# Edits to a minibinder against a Brevundimonas TonB family protein

The target was a TonB family protein from Brevundimonas sp., possibly a single domain of it.

Target sequence: MREPPRASLIRNPSWERQPTAEQMMRAYPGRALERGVAGSVALNCLVAADGVVSGCAVTGETPTGNGFGPAAQRLSRFFRVNPRTVDGAAEGSRVVINLRFVPPAE

Starting binder sequence: SELRRLLDDLFRAIRAGDKRAAKRAARKLRKAFSRLRGKRRDRKDKHRIRAFEKHLRRFERWADRTPLDELSEAERERRAERLKFLSYGIDLYD

Structure prediction before any mutation:
Amino acid sequence: MREPPRASLIRNPSWERQPTAEQMMRAYPGRALERGVAGSVALNCLVAADGVVSGCAVTGETPTGNGFGPAAQRLSRFFRVNPRTVDGAAEGSRVVINLRFVPPAE
Amino acid sequence: SELRRLLDDLFRAIRAGDKRAAKRAARKLRKAFSRLRGKRRDRKDKHRIRAFEKHLRRFERWADRTPLDELSEAERERRAERLKFLSYGIDLYD
């Protein structure tokens, strides 16, 4: 009996779809937007063979306390990894999503 | 809607380099958004509207110092698109 391939972590996926500017702005935490606070979030998500991501955990959030983590989790539904880059990936493989929230310049 | 029309007036004036029209539209929008903010219950909505009001005030002050008609068409477009981007998160009905 062959041992199944191990789940892996994909750090630099090829994206078929990413959130639009409108989707990003709708998710931007209102208080952070009002204060002009920029933010960065790293997510670790399950990825399916069709490139759909789910179960995203926040693994990095800078700064904290501004709502960026939850906002990034809500945005995760708008990502899709190019299925070709996950073809043959073991069940349970995960992907890193890095999101950056940048307030509009003055 | 009325707010959508005021936004379009502002963007049109900026793109045209019409300083007086742009400042007038921005003032009207600030007043309209202040009224909208007063009607909203959701604090996240209020924060978003305050953010836009803040950027409108900054735009008005910047426009006082800037010969809008001397900017390139591309720069006027970027300025209009920046304000449009901020409006995306605001539900424009009262």

All structures and all effects on binding reported here were computational predictions, not measurements.

1. The edit p.Arg48Gln was predicted to destabilize the complex. In the starting design, Arg48 on binder helix 3 hydrogen-bonded to the backbone of target Met25, Arg26 and Tyr28 and rested against Arg26. Glutamine can also donate hydrogen bonds, but it is shorter and uncharged, and it may have given up these contacts without offering anything in return. The variant could not be placed reliably on the target, and the starting design was kept.

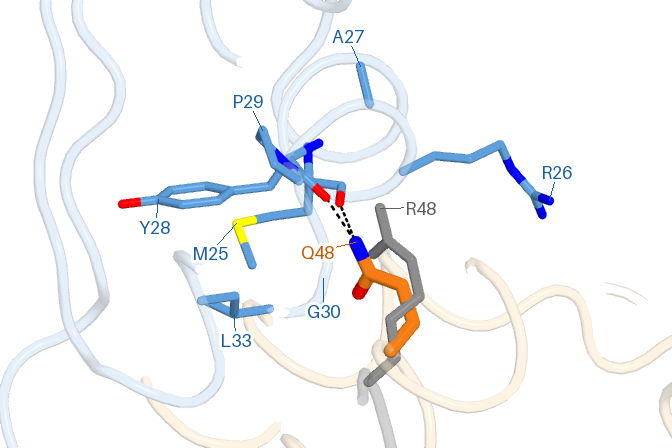
Binder edit p.Arg48Gln, with the old side chain in gray, the new one in orange and target residues, including Met25, Arg26 and Tyr28, in blue. In every panel, a dashed line is a polar contact in that particular model; some don't hold up in repeat predictions, and the text doesn't count them.

2. Predicted affinity fell with p.Tyr88His. Tyr88, on binder helix 4, had lain against Glu22 and Met25 in a helical part of the target, whereas the histidine variant had no dependable binding geometry. A smaller, more polar ring would plausibly cover the methionine less well. Tyrosine was retained.

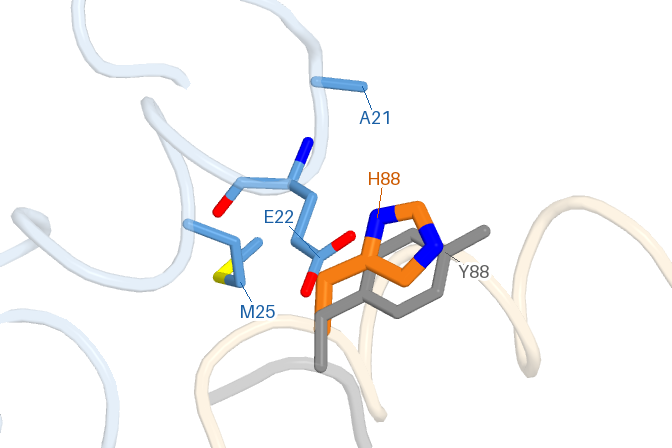
The p.Tyr88His site beside target Ala21, Glu22 and Met25.

3. The calculation disfavored p.His47Arg. His47, on binder helix 3, did two jobs, fitting against target Gly30 and Arg31 and hydrogen-bonding to target Glu34. Arginine could in principle pair with the glutamate, but no well-defined complex emerged. Its long, flexible side chain may have been a poor substitute for a compact ring, and it would have brought positive charge near target Arg31.

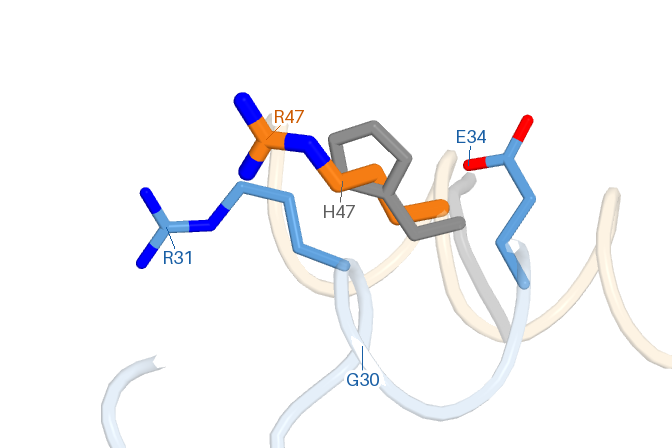
Close-up of p.His47Arg with target Gly30, Arg31 and Glu34.

4. At the same position, p.His47Ser gave a predicted loss relative to the starting design. How this variant would sit on the target was uncertain. Serine has a hydroxyl capable of hydrogen bonding, but it was probably too short to reach target Glu34 while also covering Gly30 and Arg31 as the histidine had.

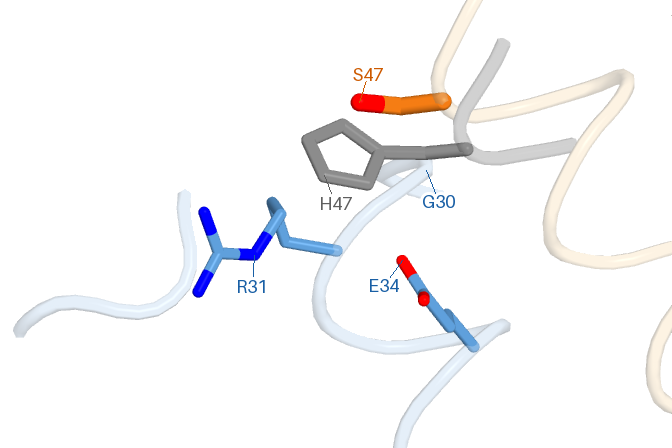
Target Gly30, Arg31 and Glu34 around the binder edit p.His47Ser.

5. Next, p.His47Met lowered predicted affinity. Methionine offers more bulk than serine for contact with target Gly30 and Arg31, but its side chain cannot donate a hydrogen bond to Glu34. The bound arrangement was unresolved, so it could only be inferred that nonpolar bulk alone did not replace the histidine. Binder His47 stayed in place.

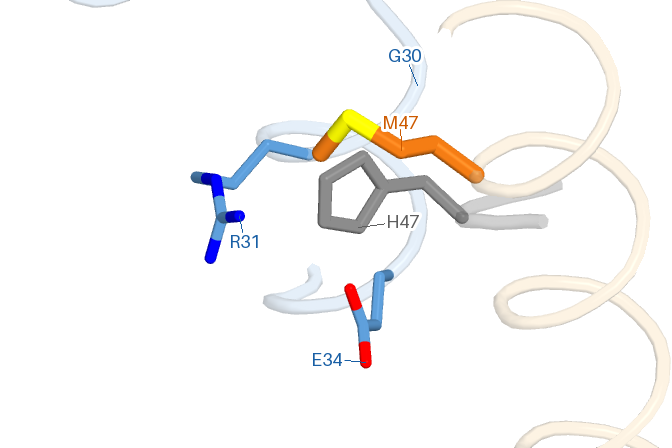
The edit p.His47Met, shown with target Gly30, Arg31 and Glu34.

6. The edit p.Gly89Lys was disfavored by the calculation. Gly89, on binder helix 4, had made only glancing contact with target Met25 and Arg26, and the lysine variant yielded no trustworthy placement. One possible cause was the positive charge, which would suit neither the nonpolar Met25 nor the similarly charged Arg26. The edit was not carried forward.

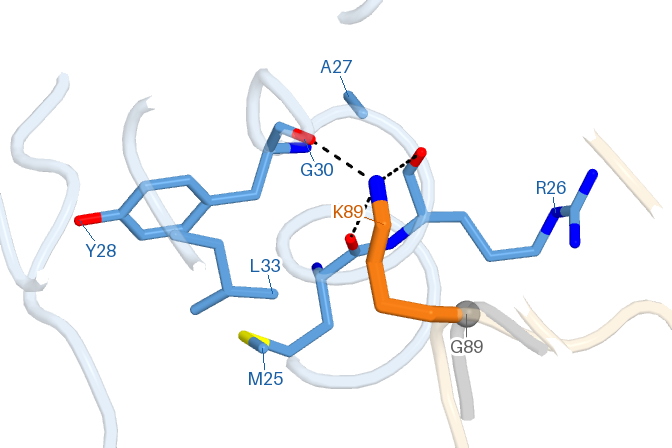
The p.Gly89Lys site and nearby target residues, including Met25, Arg26 and Leu33.

7. A predicted loss followed p.Ala51Arg. The methyl group of Ala51, on binder helix 3, had been tucked against target Leu33 and Glu34. Where alanine already reaches the opposing surface, there is often little room for more, so crowding may have outweighed any attraction between arginine and Glu34. The variant's modelled position was too uncertain to confirm this.

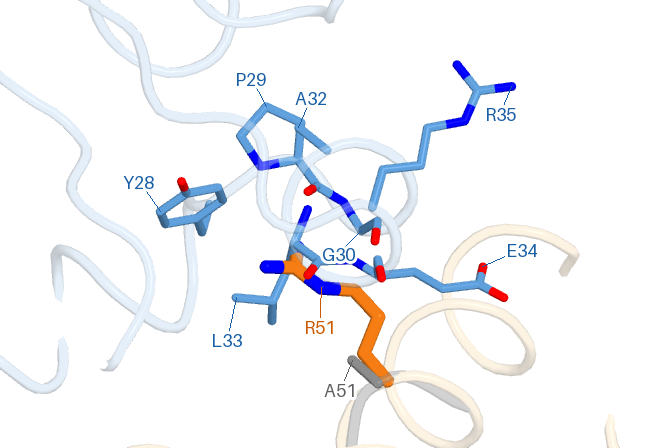
The p.Ala51Arg variant laid onto the earlier design's pose, with target residues including Gly30, Leu33 and Glu34.

8. With p.Arg48Ile, the complex was predicted to be less stable than with the starting design. An isoleucine side chain cannot form the hydrogen bonds that binder Arg48 had made to the backbone of target Met25, Arg26 and Tyr28. No reliable bound structure was obtained, but a wholly nonpolar group may have been a poor neighbor for those polar backbone atoms.

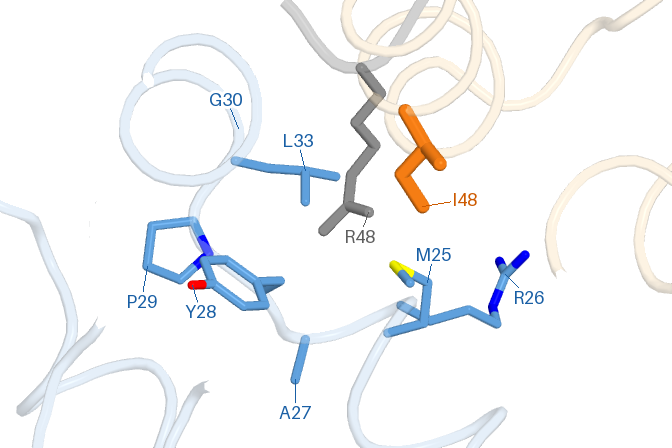
Close-up of p.Arg48Ile near target Met25, Arg26, Tyr28 and Leu33.

9. Predicted affinity fell sharply with p.Leu86Lys. Leu86, on binder helix 4, had made a nonpolar contact with Pro104 in a target loop, and the variant lacked a well-supported binding mode. Lysine is costly to remove from water, which could explain its poor showing beside a proline ring. The starting sequence remained the best design so far.

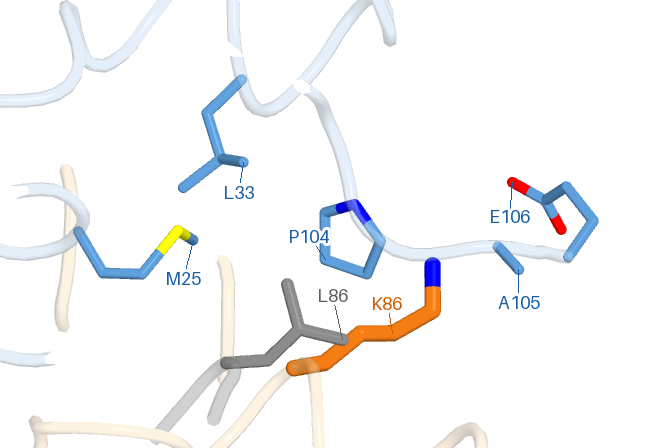
Binder edit p.Leu86Lys with target Met25, Leu33, Pro104, Ala105 and Glu106.

10. The edit p.Arg50Asn was predicted to stabilize the complex. Arg50, on binder helix 3, had leaned against target Glu34 without forming a salt bridge, despite their opposite charges. Asn50 kept that contact and added a hydrogen bond to Glu34, suggesting that the shorter amide was better positioned for it. Elsewhere, binder Lys54 gained a salt bridge with target Glu106, which may also have contributed. This variant became the best design so far.

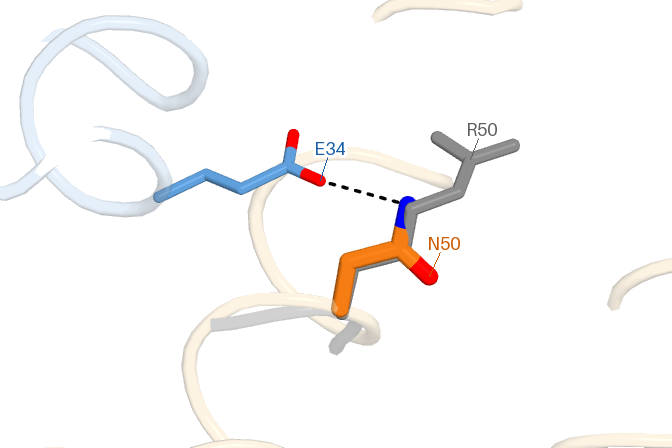
The p.Arg50Asn site facing target Glu34.

11. Added to the Asn50 design, p.Arg82Glu left predicted affinity essentially unchanged. Arg82, on binder helix 4, had only grazed target Ala105 in that design, and Glu82 made fuller contact with it. However, the salt bridge from binder Lys54 to target Glu106 disappeared, as did the contact between binder Leu86 and target Pro104. These changes may have offset one another, and the charge reversal was not adopted.

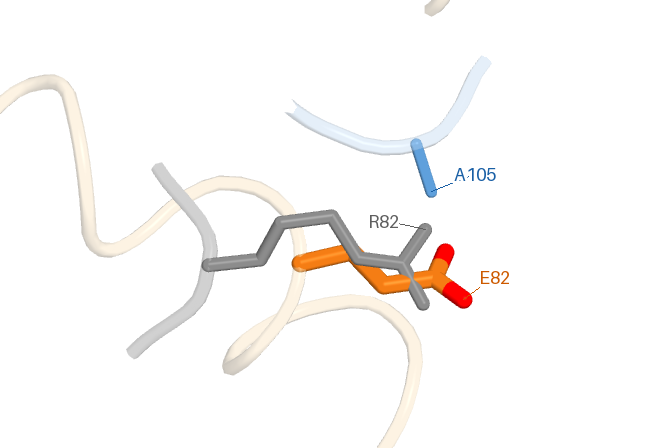
Close-up of p.Arg82Glu beside target Ala105.

12. Repeated on the Asn50 design, p.Arg48Gln produced a large predicted loss. In this background, binder Arg48 had hydrogen-bonded to the backbone of target Met25 and Tyr28, and the glutamine variant again could not be positioned with confidence. The direction agreed with round 1, supporting the inference that glutamine neither reproduced the arginine's contacts nor compensated for them.

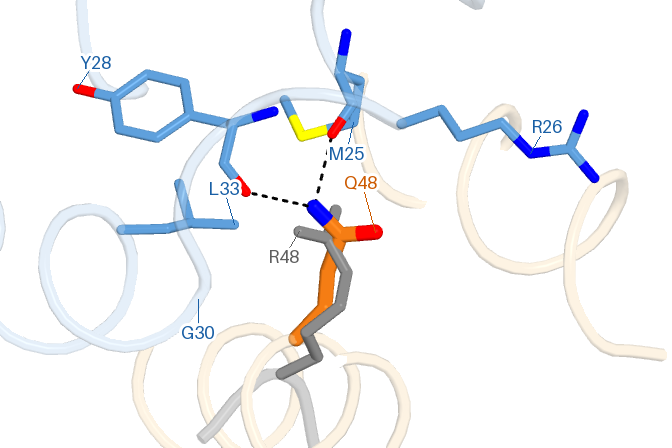
The edit p.Arg48Gln among target Met25, Arg26, Tyr28, Gly30 and Leu33.

13. The calculation disfavored p.Asn50Tyr. Binder Tyr50 still lay against target Glu34 but lost the hydrogen bond that asparagine had made. Binder His47 gained a hydrogen bond to target Arg31, and binder Arg82 came into contact with target Pro104, yet these additions did not make up the difference. Together with round 10, this suggested that a well-placed hydrogen bond mattered more than size at position 50. Asn50 was kept.

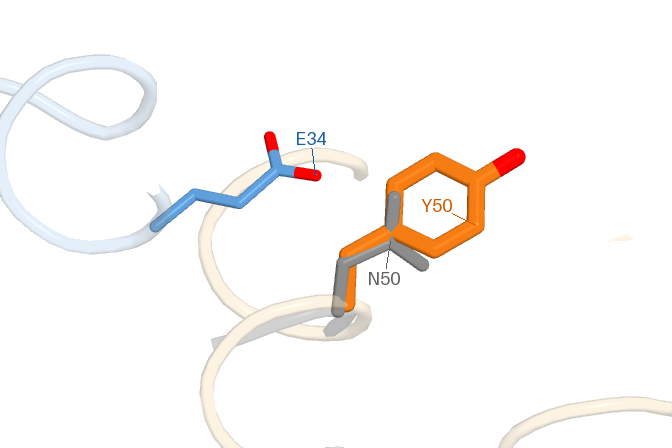
Target Glu34 next to the binder edit p.Asn50Tyr.

14. The edit p.His47Leu was predicted to destabilize the complex severely. In the best design so far, binder His47 still covered target Gly30 and Arg31 and hydrogen-bonded to Glu34, but with leucine no credible binding geometry remained. Leucine is roughly the size of histidine but is neither flat nor polar, so the result implied that matching the volume was insufficient.

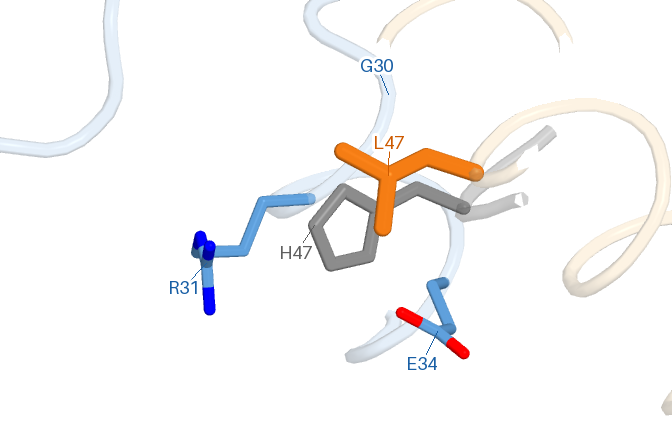
The p.His47Leu site with target Gly30, Arg31 and Glu34.

15. Predicted affinity rose with p.Arg48Thr. Binder Thr48 gave up the arginine's hydrogen bonds to the backbone of target Met25 and Tyr28 and only brushed Gly30 and Leu33, so its own contacts did not explain the gain. On binder helix 4, Tyr88 gained contact with target Ala21 and Leu92 with target Arg26, while Asp91 came close to the like-charged target Glu22. Binder Lys54 lost its salt bridge with target Glu106, and binder Leu86 lost contact with target Pro104. A small polar residue may have let helix 4 settle differently, in a way that the larger glutamine and isoleucine did not. The best design so far now carried p.Arg48Thr/p.Arg50Asn.

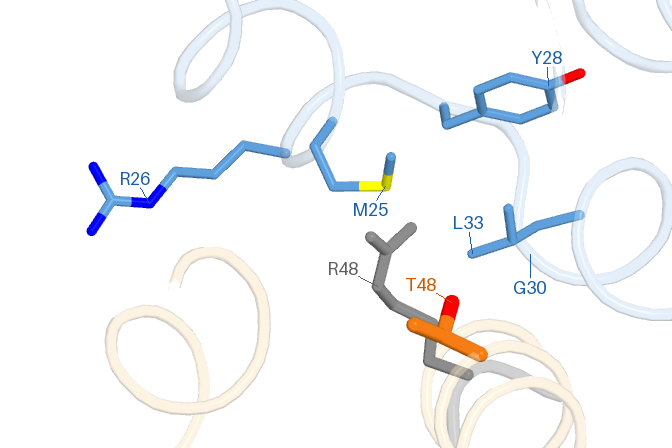
Close-up of p.Arg48Thr with target Met25, Arg26, Tyr28, Gly30 and Leu33.

16. On this new background, p.His47Asp was strongly disfavored. Binder His47 had kept its contacts with target Gly30, Arg31 and Glu34 through both accepted edits, whereas the aspartate variant had no clear bound position. A carboxylate would probably repel Glu34 where the histidine had hydrogen-bonded to it, and any attraction to Arg31 was apparently too weak to compensate.

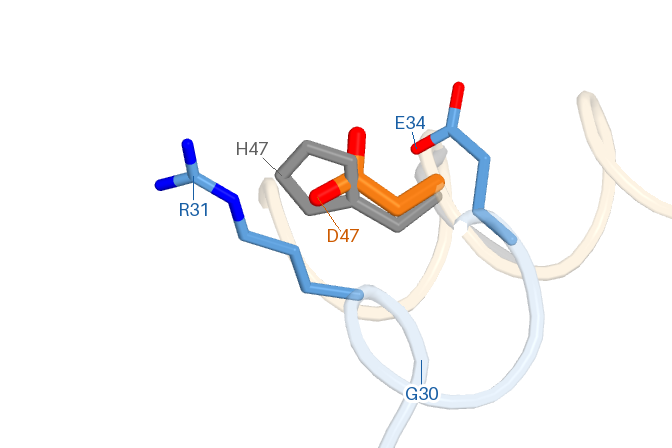
The p.His47Asp variant superimposed on the earlier design's pose, beside target Gly30, Arg31 and Glu34.

17. When p.His47Ser was applied to the design carrying Thr48 and Asn50, predicted affinity dropped steeply. As in round 4, the variant's placement was unreliable, and serine presumably could not span target Gly30, Arg31 and Glu34. The hydrogen bond from binder Asn50 to Glu34 did not appear to have made the histidine dispensable.

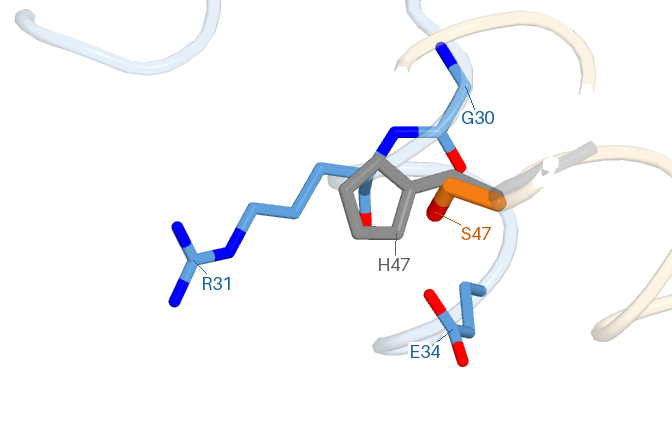
Target Gly30, Arg31 and Glu34 with the p.His47Ser variant overlaid on the earlier design's pose.

18. A large predicted loss accompanied p.Phe85Glu. The ring of Phe85, on binder helix 4, had contacted both target Met25 and Pro104, linking a helix and a loop through their nonpolar side chains. The glutamate variant gave no convincing complex. Losing the aromatic surface and placing a charge against this patch were both likely to be costly, and phenylalanine was retained.

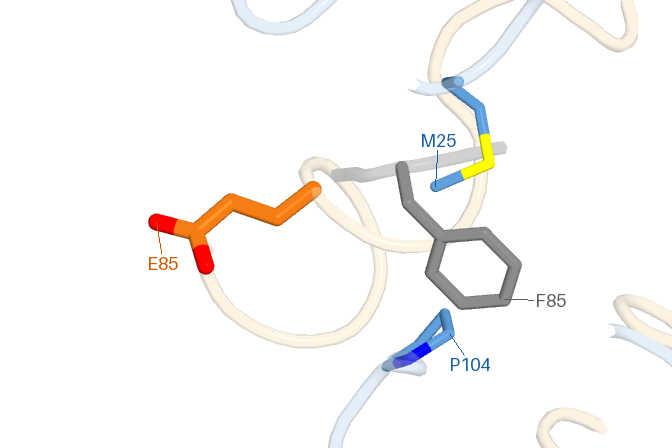
The p.Phe85Glu variant set onto the earlier design's pose, with target Met25 and Pro104.

19. The edit p.Gly89Met was predicted to stabilize the complex greatly. Binder Gly89 had no persistent target contact in the best design so far, whereas Met89 nestled against target Met25, Arg26 and Leu33. Binder Tyr88 gained a backbone hydrogen bond to target Arg26, and binder Asp91 exchanged its proximity to target Glu22 for a salt bridge with Arg26. The salt bridge from binder Lys54 to target Glu106 also returned. A flexible, uncharged side chain seemed to fill a largely nonpolar vacancy, and replacing glycine may have steadied helix 4. The contrast with lysine in round 6 pointed to charge rather than length, although the backgrounds differed. The edit was accepted.

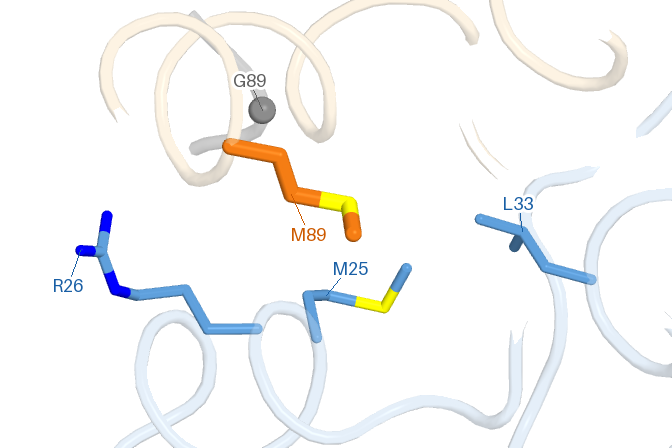
Binder edit p.Gly89Met with target Met25, Arg26 and Leu33.

The best design overall carried p.Arg48Thr/p.Arg50Asn/p.Gly89Met. The calculation strongly favored it over the starting design, and its interface was modelled with confidence.

Final binder sequence: SELRRLLDDLFRAIRAGDKRAAKRAARKLRKAFSRLRGKRRDRKDKHTINAFEKHLRRFERWADRTPLDELSEAERERRAERLKFLSYMIDLYD

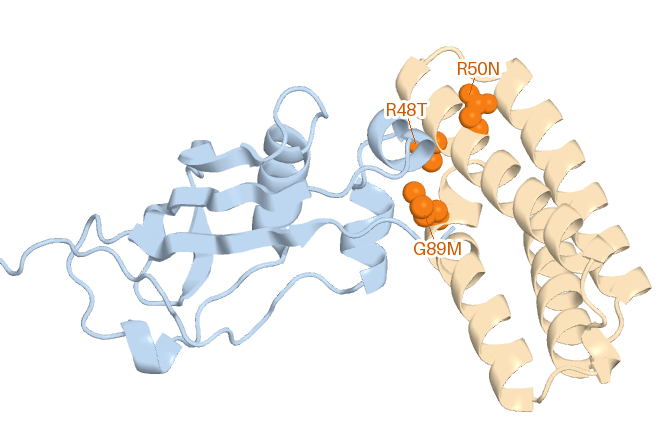
The whole final complex, with the target in pale blue, the binder in pale orange and the side chains that differ from the start as orange spheres.

Taken together, the predictions favored compact side chains on binder helix 3, facing the target from Gly30 to Glu34. Histidine at position 47 combined packing with a hydrogen bond and was preferred to arginine, serine, methionine, leucine and aspartate. Asparagine at 50 also hydrogen-bonded to target Glu34, and alanine was preferred to arginine at 51. At 48, threonine was favored in the one background where it was tried, possibly through indirect effects, while glutamine and isoleucine were disfavored. Binder Lys54, His55 and Arg58 contacted target Glu106 in the final model but were never edited, so their importance remained untested.

On binder helix 4, the predictions favored aromatic or nonpolar side chains over target Met25, Leu33 and Pro104, namely phenylalanine at 85, tyrosine at 88 and methionine at 89. Leucine was preferred to lysine at 86, although its contact with the target did not persist in the final model, and position 82 tolerated either charge. The changes to avoid, by these calculations, were glutamate at 85, lysine at 86 or 89, the smaller histidine ring at 88, a bulky charged residue at 51 and, most consistently, replacement of binder His47.